How can a small protein grip a surface where greasy and aromatic side chains sit among charged ones, beside a strand with backbone groups to pair? That is the problem this site on a HIT domain-containing protein, from a viral metagenome, poses to a 63-residue minibinder.

Target: MSGITENIRGVIPSDFDKDHEPLNLKKCYSCNPRGTLKEHIISQTDHFVFNHDLFKRPLIIITSRIHYHTIHDIPDTVKLQLFEDIKMFVNFWNLNTNYQLMLNNGDSQTHHHFHIKMKINEQVANRMRRDHFTRINLQKNYNDN

Starting binder: MTDKEIDEKAIELILKSKTPTQFLHKFADVYPGYDSQRARLIWMFVGVMSNEEFNKLKERLKQ

Folding the sequences together gives this model.
């Protein structure tokens, strides 16, 4: 667990169980994103949030808005929405010819909130992160006015 | 397409949408894979909004 905590430095609250303990929803950072995690949100839909990777790998992290643990907990209609949301995202960002979806399930999960990793081209990820920084500044100016 | 034209279309689609999610779909249909920084910034700007924030934006745009 210490290696996982070090890999997600500052993201996982220190009081998280290292193993398969049932997650306290108030402490789930995916249910209640704050600070740095909230700043990494690219876009969100009714059921899913698309995030930049905190460690700047060429990954888009897709999390469910509802606290589902594994894909087996997700209703079929919400699973359909997952792929509709992915289709829209990849079409808008022009990713549809070069991405991978990776799902670690059950014991392979280190965070007990459903998520998928979308691996994309590194140069595209870098451009998206630059645009993201610009968008954060625009949002601050909008909120201050 | 100019930045002004992109902005005007975005405003039109925001006002026609009930939710940020509807806007994202409508805007993506107009600019699928469009390589414009302006369009990408608008998408993300609206795409992080709650429904309450989106409704407040719509009220500001009606003025």
């Amino acid at each position: 667990m210490s290696g996982i905590t070090e890999n997600i430095r500052g993201v996982i609250p220190s009081d998280f169980d290292k193993d398969h303990e049932p997650l306290n929803l108030k402490k789930c950072y995916s249910c209640n994103p704050r600070g740095t995690l909230k700043e990494h949100i690219i876009s969100q839909t009714d059921h899913f949030v698309f995030n930049h990777d905190l460690f700047k790998r060429p990954l888009i992290i897709i999390t469910s808005r509802i606290h589902y643990h594994t894909i087996h907990d997700i209703p079929d209609t919400v699973k359909l929405q997952l792929f509709e949301d992915i289709k829209m995202f990849v079409n808008f960002w022009n990713l549809n010819t070069n991405y991978q979806l990776m799902l670690n399930n059950g014991d392979s999960q280190t965070h007990h909130h459903f998520h998928i990793k979308m691996k994309i081209n590194e140069q595209v990820a870098n451009r998206m992160r630059r645009d993201h920084f610009t968008r954060i500044n625009l949002q601050k100016n909008y909120n201050d006015n | 397409m100019t930045d002004k034209e992109i902005d005007e279309k975005a405003i039109e689609l925001i006002l026609k949408s009930k939710t940020p999610t509807q806007f994202l779909h409508k805007f993506a249909d107009v600019y699928p894979g469009y390589d414009s920084q302006r369009a990408r910034l608008i998408w993300m700007f609206v795409g992080v909004m709650s429904n309450e924030e989106f409704n407040k934006l719509k009220e500001r745009l009606k003025q």

None of these binders has been made or tested; structures and binding effects alike are computed. Mutations are always in the binder, and the residues it touches are the target's.

Binder Trp43 rests on target Met88, Phe92 and Trp93, and Phe45 on target Gln139 and Tyr142. Is the p.Trp43Phe, p.Phe45Asp variant predicted to be the better binder?

Yes, predicted better, and it becomes the running best. Phe43 keeps those partners and adds Ser43, while Asp45 touches Ile8 and forms a salt bridge with Arg135. The smaller ring may fit more neatly, but this step cannot separate the two mutations.

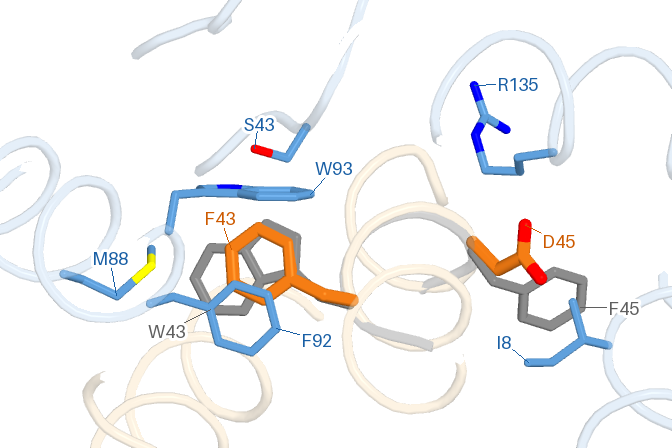
Here p.Trp43Phe and p.Phe45Asp appear by target Phe92 and Arg135, the old binder overlaid on the new pose, with old side chains gray, new ones orange and target residues blue. In every panel, a dashed line is a polar contact in that particular model; the description keeps to bonds found in a majority of the models.

Thr21 touches target Thr45 and hydrogen-bonds to Asp46; Met44 lies among target Ile42, Trp93, Asp131, His132 and Arg135. How does p.Thr21Asn with p.Met44Leu stack up against the running best?

Far behind it in predicted binding. Asn21 loses the hydrogen bonds and Leu44 misses His132, suggesting that similar chemistry cannot replace the original geometry.

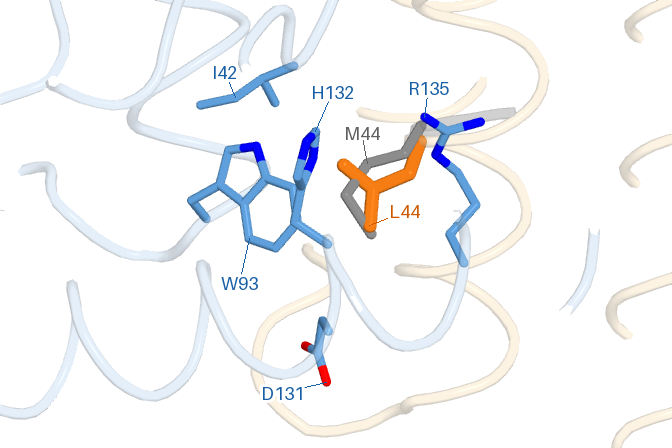
The p.Met44Leu site, with target Ile42, Trp93 and His132.

Loop residues Tyr31 and Tyr34 only graze target Phe92. What would you expect p.Tyr31Phe and p.Tyr34Ile to do to binding?

Strengthen it, the prediction says, and both carry forward. Phe31 remains peripheral, but Ile34 settles against Phe92, and binder Gly33 gains a backbone hydrogen bond to that residue. The loop probably sits more snugly.

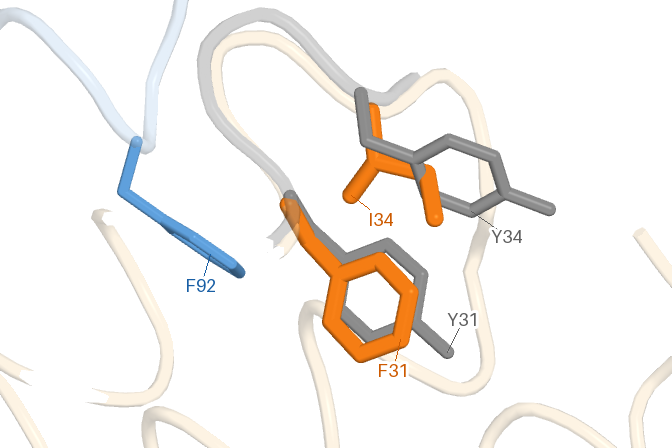
Mutations p.Tyr34Ile and p.Tyr31Phe beside target Phe92.

In helix 3, Arg40 touches target Phe92 and Trp93 and pairs with Asp131, close to the like-charged Arg127; Asp45 pairs with target Arg135. Would p.Arg40Trp with p.Asp45Thr bind more tightly or more loosely?

More loosely, as modelled. Trp40 keeps the same neighbours and Thr45 touches Ile8 and Val11, but neither can form a salt bridge. A new one from binder Asp35 to Arg127 apparently does not compensate.

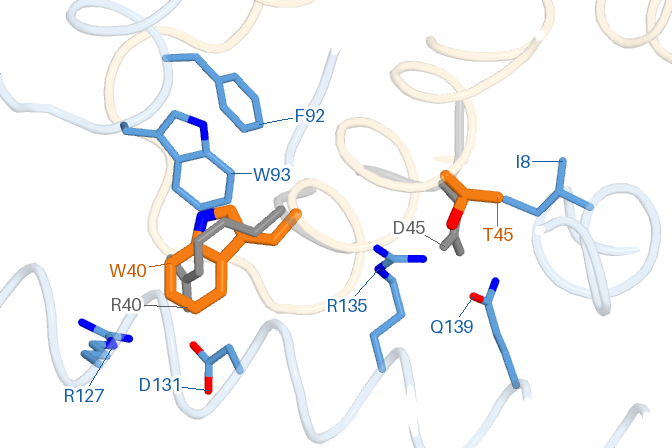
Mutations p.Arg40Trp and p.Asp45Thr, with target Arg127, Asp131 and Arg135.

Phe31 skims target Phe92, and Leu41 leans on target Arg135. Would you call p.Phe31Val with p.Leu41Asp a gain, a loss or neutral?

A large predicted loss. Val31 stays peripheral, Asp41 touches Arg135 without a salt bridge, and binder Ile34 slips off Phe92. A charge left unpaired at the interface may be part of the cost.

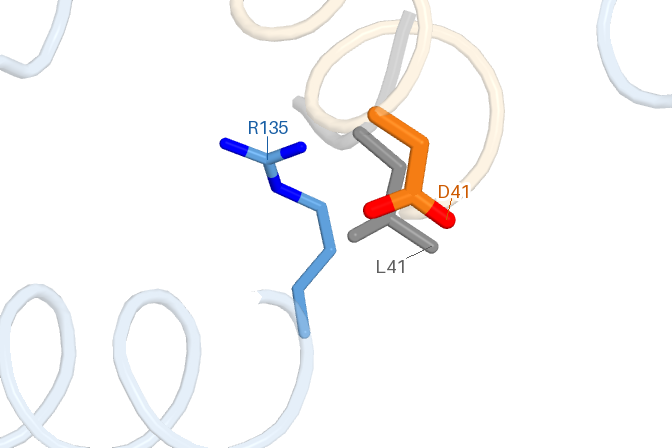
The p.Leu41Asp site beside target Arg135.

Ala28 in helix 2 meets target Met88, Asn91 and Phe92; Leu57 in helix 4 meets target Asn7, Ile8 and Val11. Is p.Ala28Leu with p.Leu57Pro predicted to bind better?

No, predicted far worse, with no reliable placement on the target. Leucine may crowd a close contact, and proline may disrupt its helix.

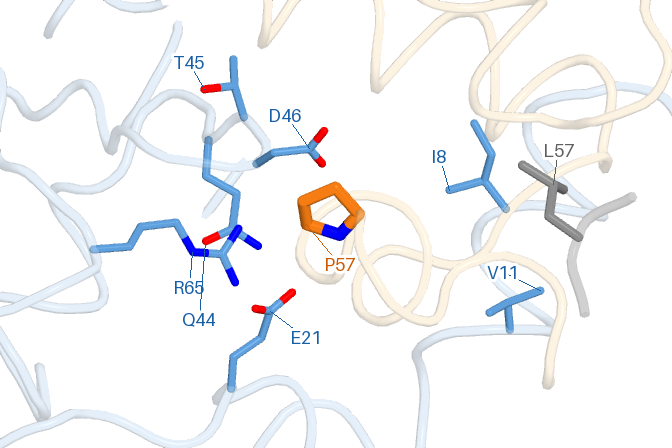
The p.Leu57Pro variant overlaid on the earlier pose, with target Ile8 and Val11.

Binder Phe27 and Phe43 both press on target Phe92, the latter also on Ser43, Met88 and Trp93. Where does p.Phe27Tyr with p.Phe43Met stand against the running best?

Far behind, by prediction. Tyr27 retains Phe92, but Met43 loses every other partner. A flexible chain seems unable to fill the space as the ring does.

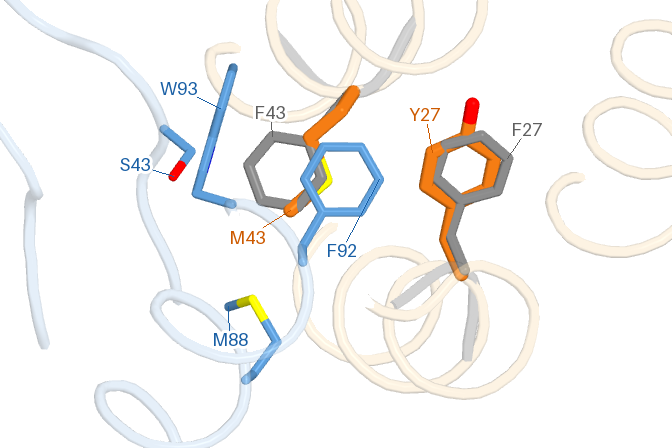
Mutations p.Phe43Met and p.Phe27Tyr, with target Met88, Phe92 and Trp93.

Take the same two rings around target Phe92. What should p.Phe27Val and p.Phe43Leu do to binding, if anything?

Probably weaken it greatly. No dependable complex emerges, so we can only infer that smaller aliphatic side chains cover this aromatic patch poorly.

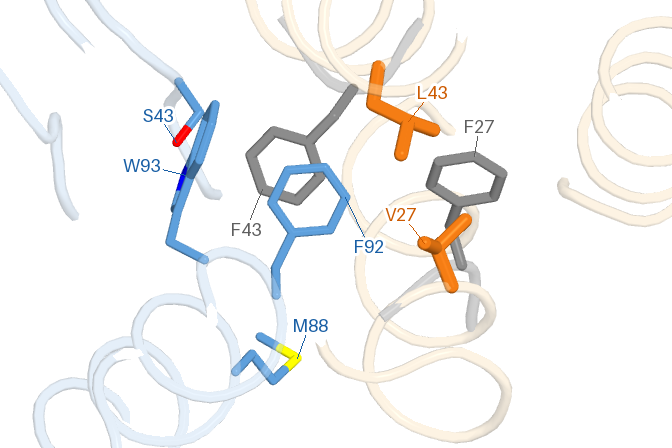
Mutations p.Phe43Leu and p.Phe27Val, with target Met88, Phe92 and Trp93.

Ala39 hardly reaches target Phe92, while Arg40 lies on target Phe92 and Trp93 and pairs with Asp131. Does p.Ala39Leu with p.Arg40Leu tighten or loosen the grip?

The computed grip is much looser, and the binder's position uncertain. Added bulk at 39, the missing charge at 40, or both could be responsible.

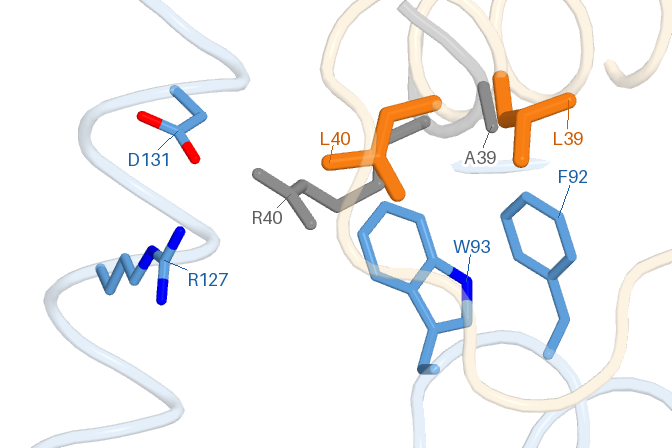
Mutations p.Arg40Leu and p.Ala39Leu, with target Phe92 and Asp131.

Thr21 in helix 2 touches target Thr45 and hydrogen-bonds to both backbone and side chain of Asp46. Is p.Thr21Ser a gain, a loss or neutral?

A large loss in predicted binding, with no trustworthy pose. Serine keeps the hydroxyl, so threonine's methyl group may be needed to pack and to orient it.

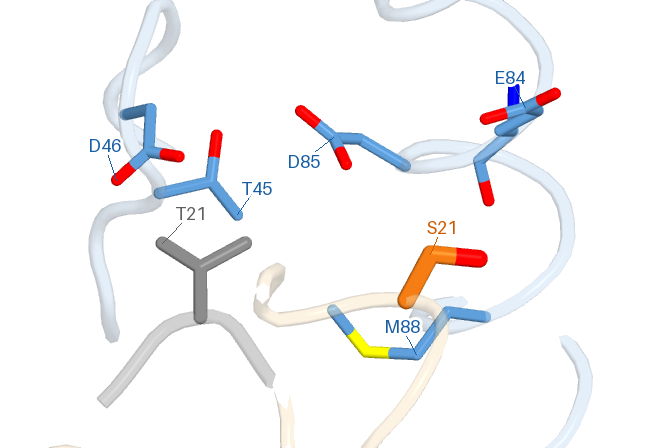
The p.Thr21Ser variant overlaid on the earlier pose, with target Thr45 and Asp46.

Gly47 pairs backbone to backbone with target Gln44; Arg60 hydrogen-bonds to target Asn7 and touches Gly10. Do p.Gly47Met and p.Arg60Ser make a better binder?

No, the prediction is far worse and gives no settled arrangement. A side chain at 47 may obstruct the approach to the strand, while serine lacks arginine's reach.

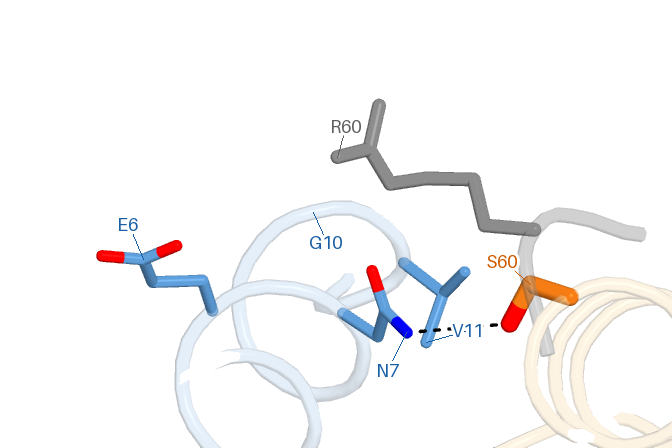
The p.Arg60Ser site, with target Asn7 and Gly10.

His25 touches target Glu84 and Met88 and hydrogen-bonds to Asp85; Phe43 sits against target Met88, Phe92 and Trp93. How does p.His25Leu with p.Phe43Ala compare with the running best?

It is predicted to fall far behind. The binder docks differently, with Ala43 on Phe55 and Leu25 brushing Lys56. Losing both a ring and a polar contact plausibly undoes the earlier fit.

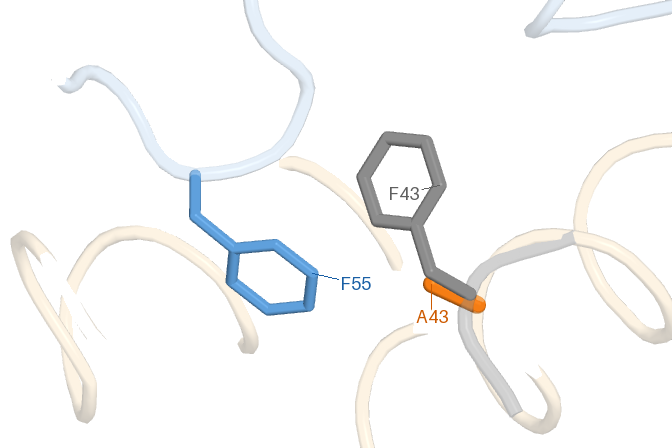
The p.Phe43Ala site and target Phe55, with the old binder overlaid on the new pose.

Asp45 still touches target Ile8 and pairs with Arg135. What would you expect from p.Asp45Phe, which restores the starting residue?

Probably stronger binding, and this becomes the running best. Phe45 lies against Gln139 and Tyr142, its backbone hydrogen-bonding to Gln139, and binder Leu41 gains Asp131 and Leu138. This packing seems worth more than the salt bridge, which suggests that the first step's gain comes from Phe43.

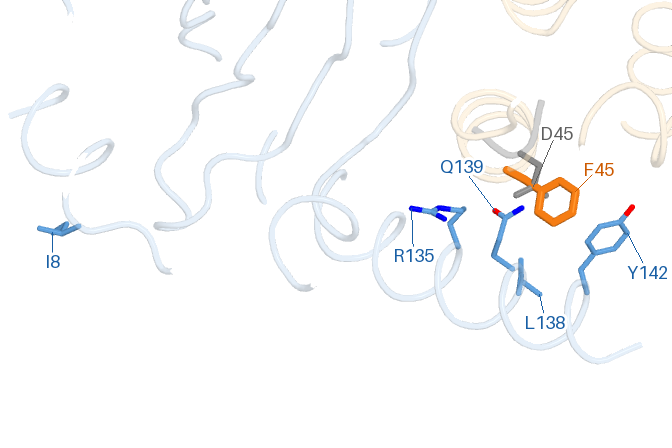
The p.Asp45Phe site, with target Arg135, Gln139 and Tyr142.

Ile34 rests on target Phe92; Val48 touches target Ile41 and Arg135, its backbone bonding to Gln44. Will p.Ile34Tyr with p.Val48Ala hold more tightly or more loosely?

Much more loosely, in the model. Tyr34 shifts to Asn94, and Ala48 keeps only the backbone bond. Reduced hydrophobic packing at both places is the likely cost.

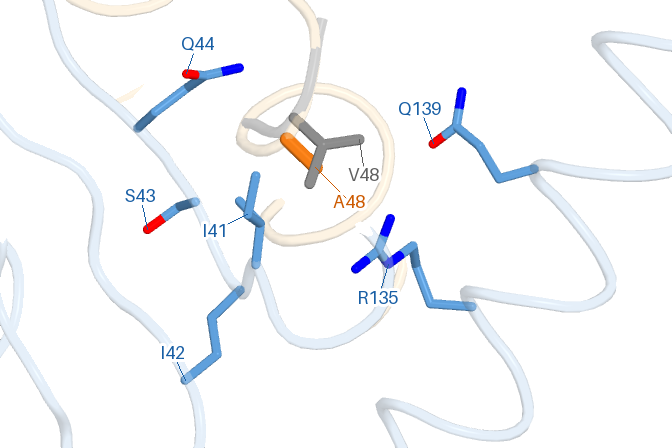
The p.Val48Ala site, with target Ile41, Gln44 and Arg135.

Along helix 2, Thr21 hydrogen-bonds to target Asp46 and Leu24 touches target Met88. Do you label p.Thr21Asn with p.Leu24Tyr gain, loss or neutral?

Loss, predicted to be large, with no credible pose to inspect. Asparagine may again miss the hydrogen bonds, and tyrosine may be too bulky beside Met88.

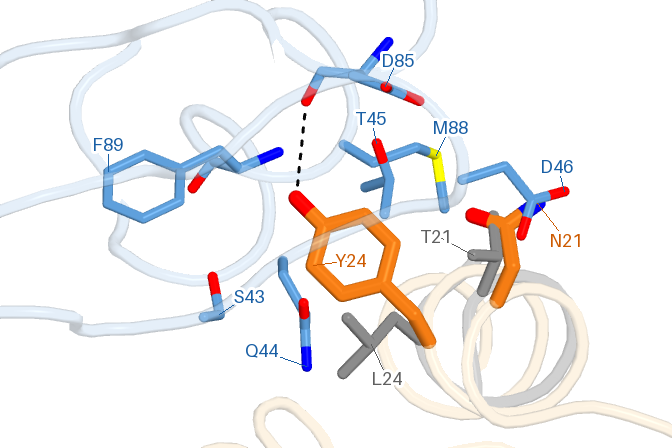
Mutations p.Leu24Tyr and p.Thr21Asn, with target Asp46 and Met88.

Ala39 in helix 3 now sits against target Phe92. Is p.Ala39Met predicted to improve binding?

No, predicted far worse. Met39, though larger, scarcely contacts Phe92. There is probably room only for a small residue, consistent with the earlier leucine variant.

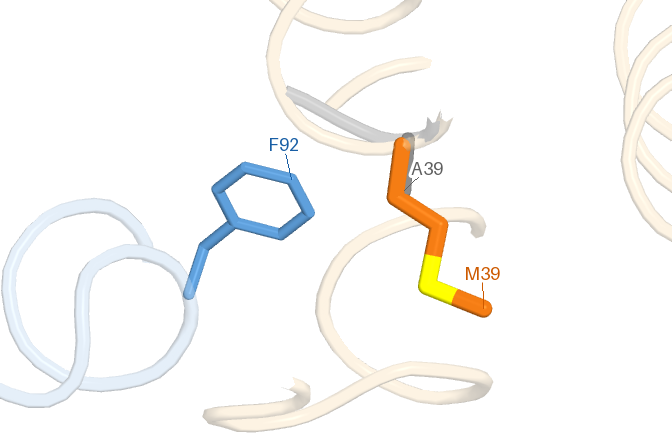
The p.Ala39Met site beside target Phe92.

Thr21 holds target Asp46, while Phe43 now touches target Phe89 as well as Ser43, Met88, Phe92 and Trp93. How does p.Thr21Ile with p.Phe43Leu measure up?

Far behind the running best in predicted binding, and without a reliable pose. Isoleucine lacks the hydroxyl and leucine the ring; either absence could explain it.

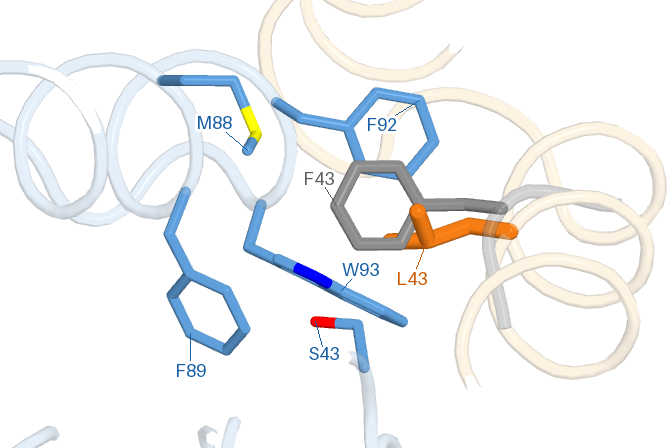
The p.Phe43Leu variant overlaid on the earlier pose, with target Phe89, Phe92 and Trp93.

The overall best carries p.Tyr31Phe, p.Tyr34Ile and p.Trp43Phe, and is predicted to bind far better than the start, with a confidently modelled interface.

Final binder: MTDKEIDEKAIELILKSKTPTQFLHKFADVFPGIDSQRARLIFMFVGVMSNEEFNKLKERLKQ

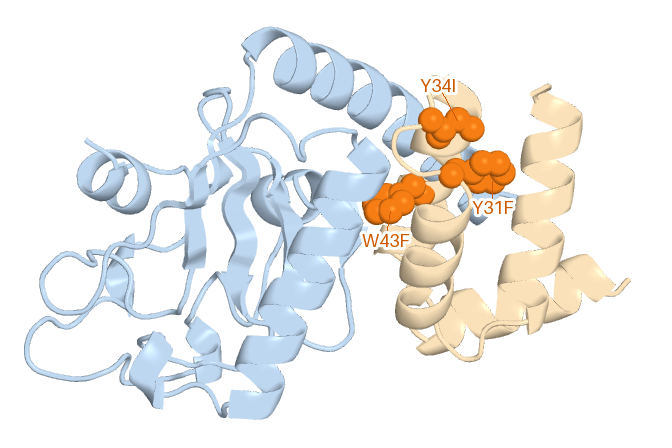
The whole final complex, target pale blue and binder pale orange, with side chains that differ from the start as orange spheres.

What, then, does this target want? The predictions favor close hydrophobic cover over its Met88, Phe92 and Trp93, centred on binder Phe43 and supported by Leu24, Phe27, Ile34 and small alanines at 28 and 39. Along the target helix bearing Arg135 and Tyr142, they favor binder Leu41, Met44, Val48 and an aromatic ring at 45. Polar contacts complete the fit: binder Thr21 with target Asp46, His25 with Asp85, Arg40 with Asp131, and the backbone around Gly47 with Gln44.

They disfavor serine at binder position 21, bulk at 39 and aspartate in place of phenylalanine at 45, each shown by a single mutation. Less certainly, because those mutations come in pairs, they argue against removing the ring at 43 or the charge at 40, adding a charge at 41, enlarging Gly47 or putting proline in a helix.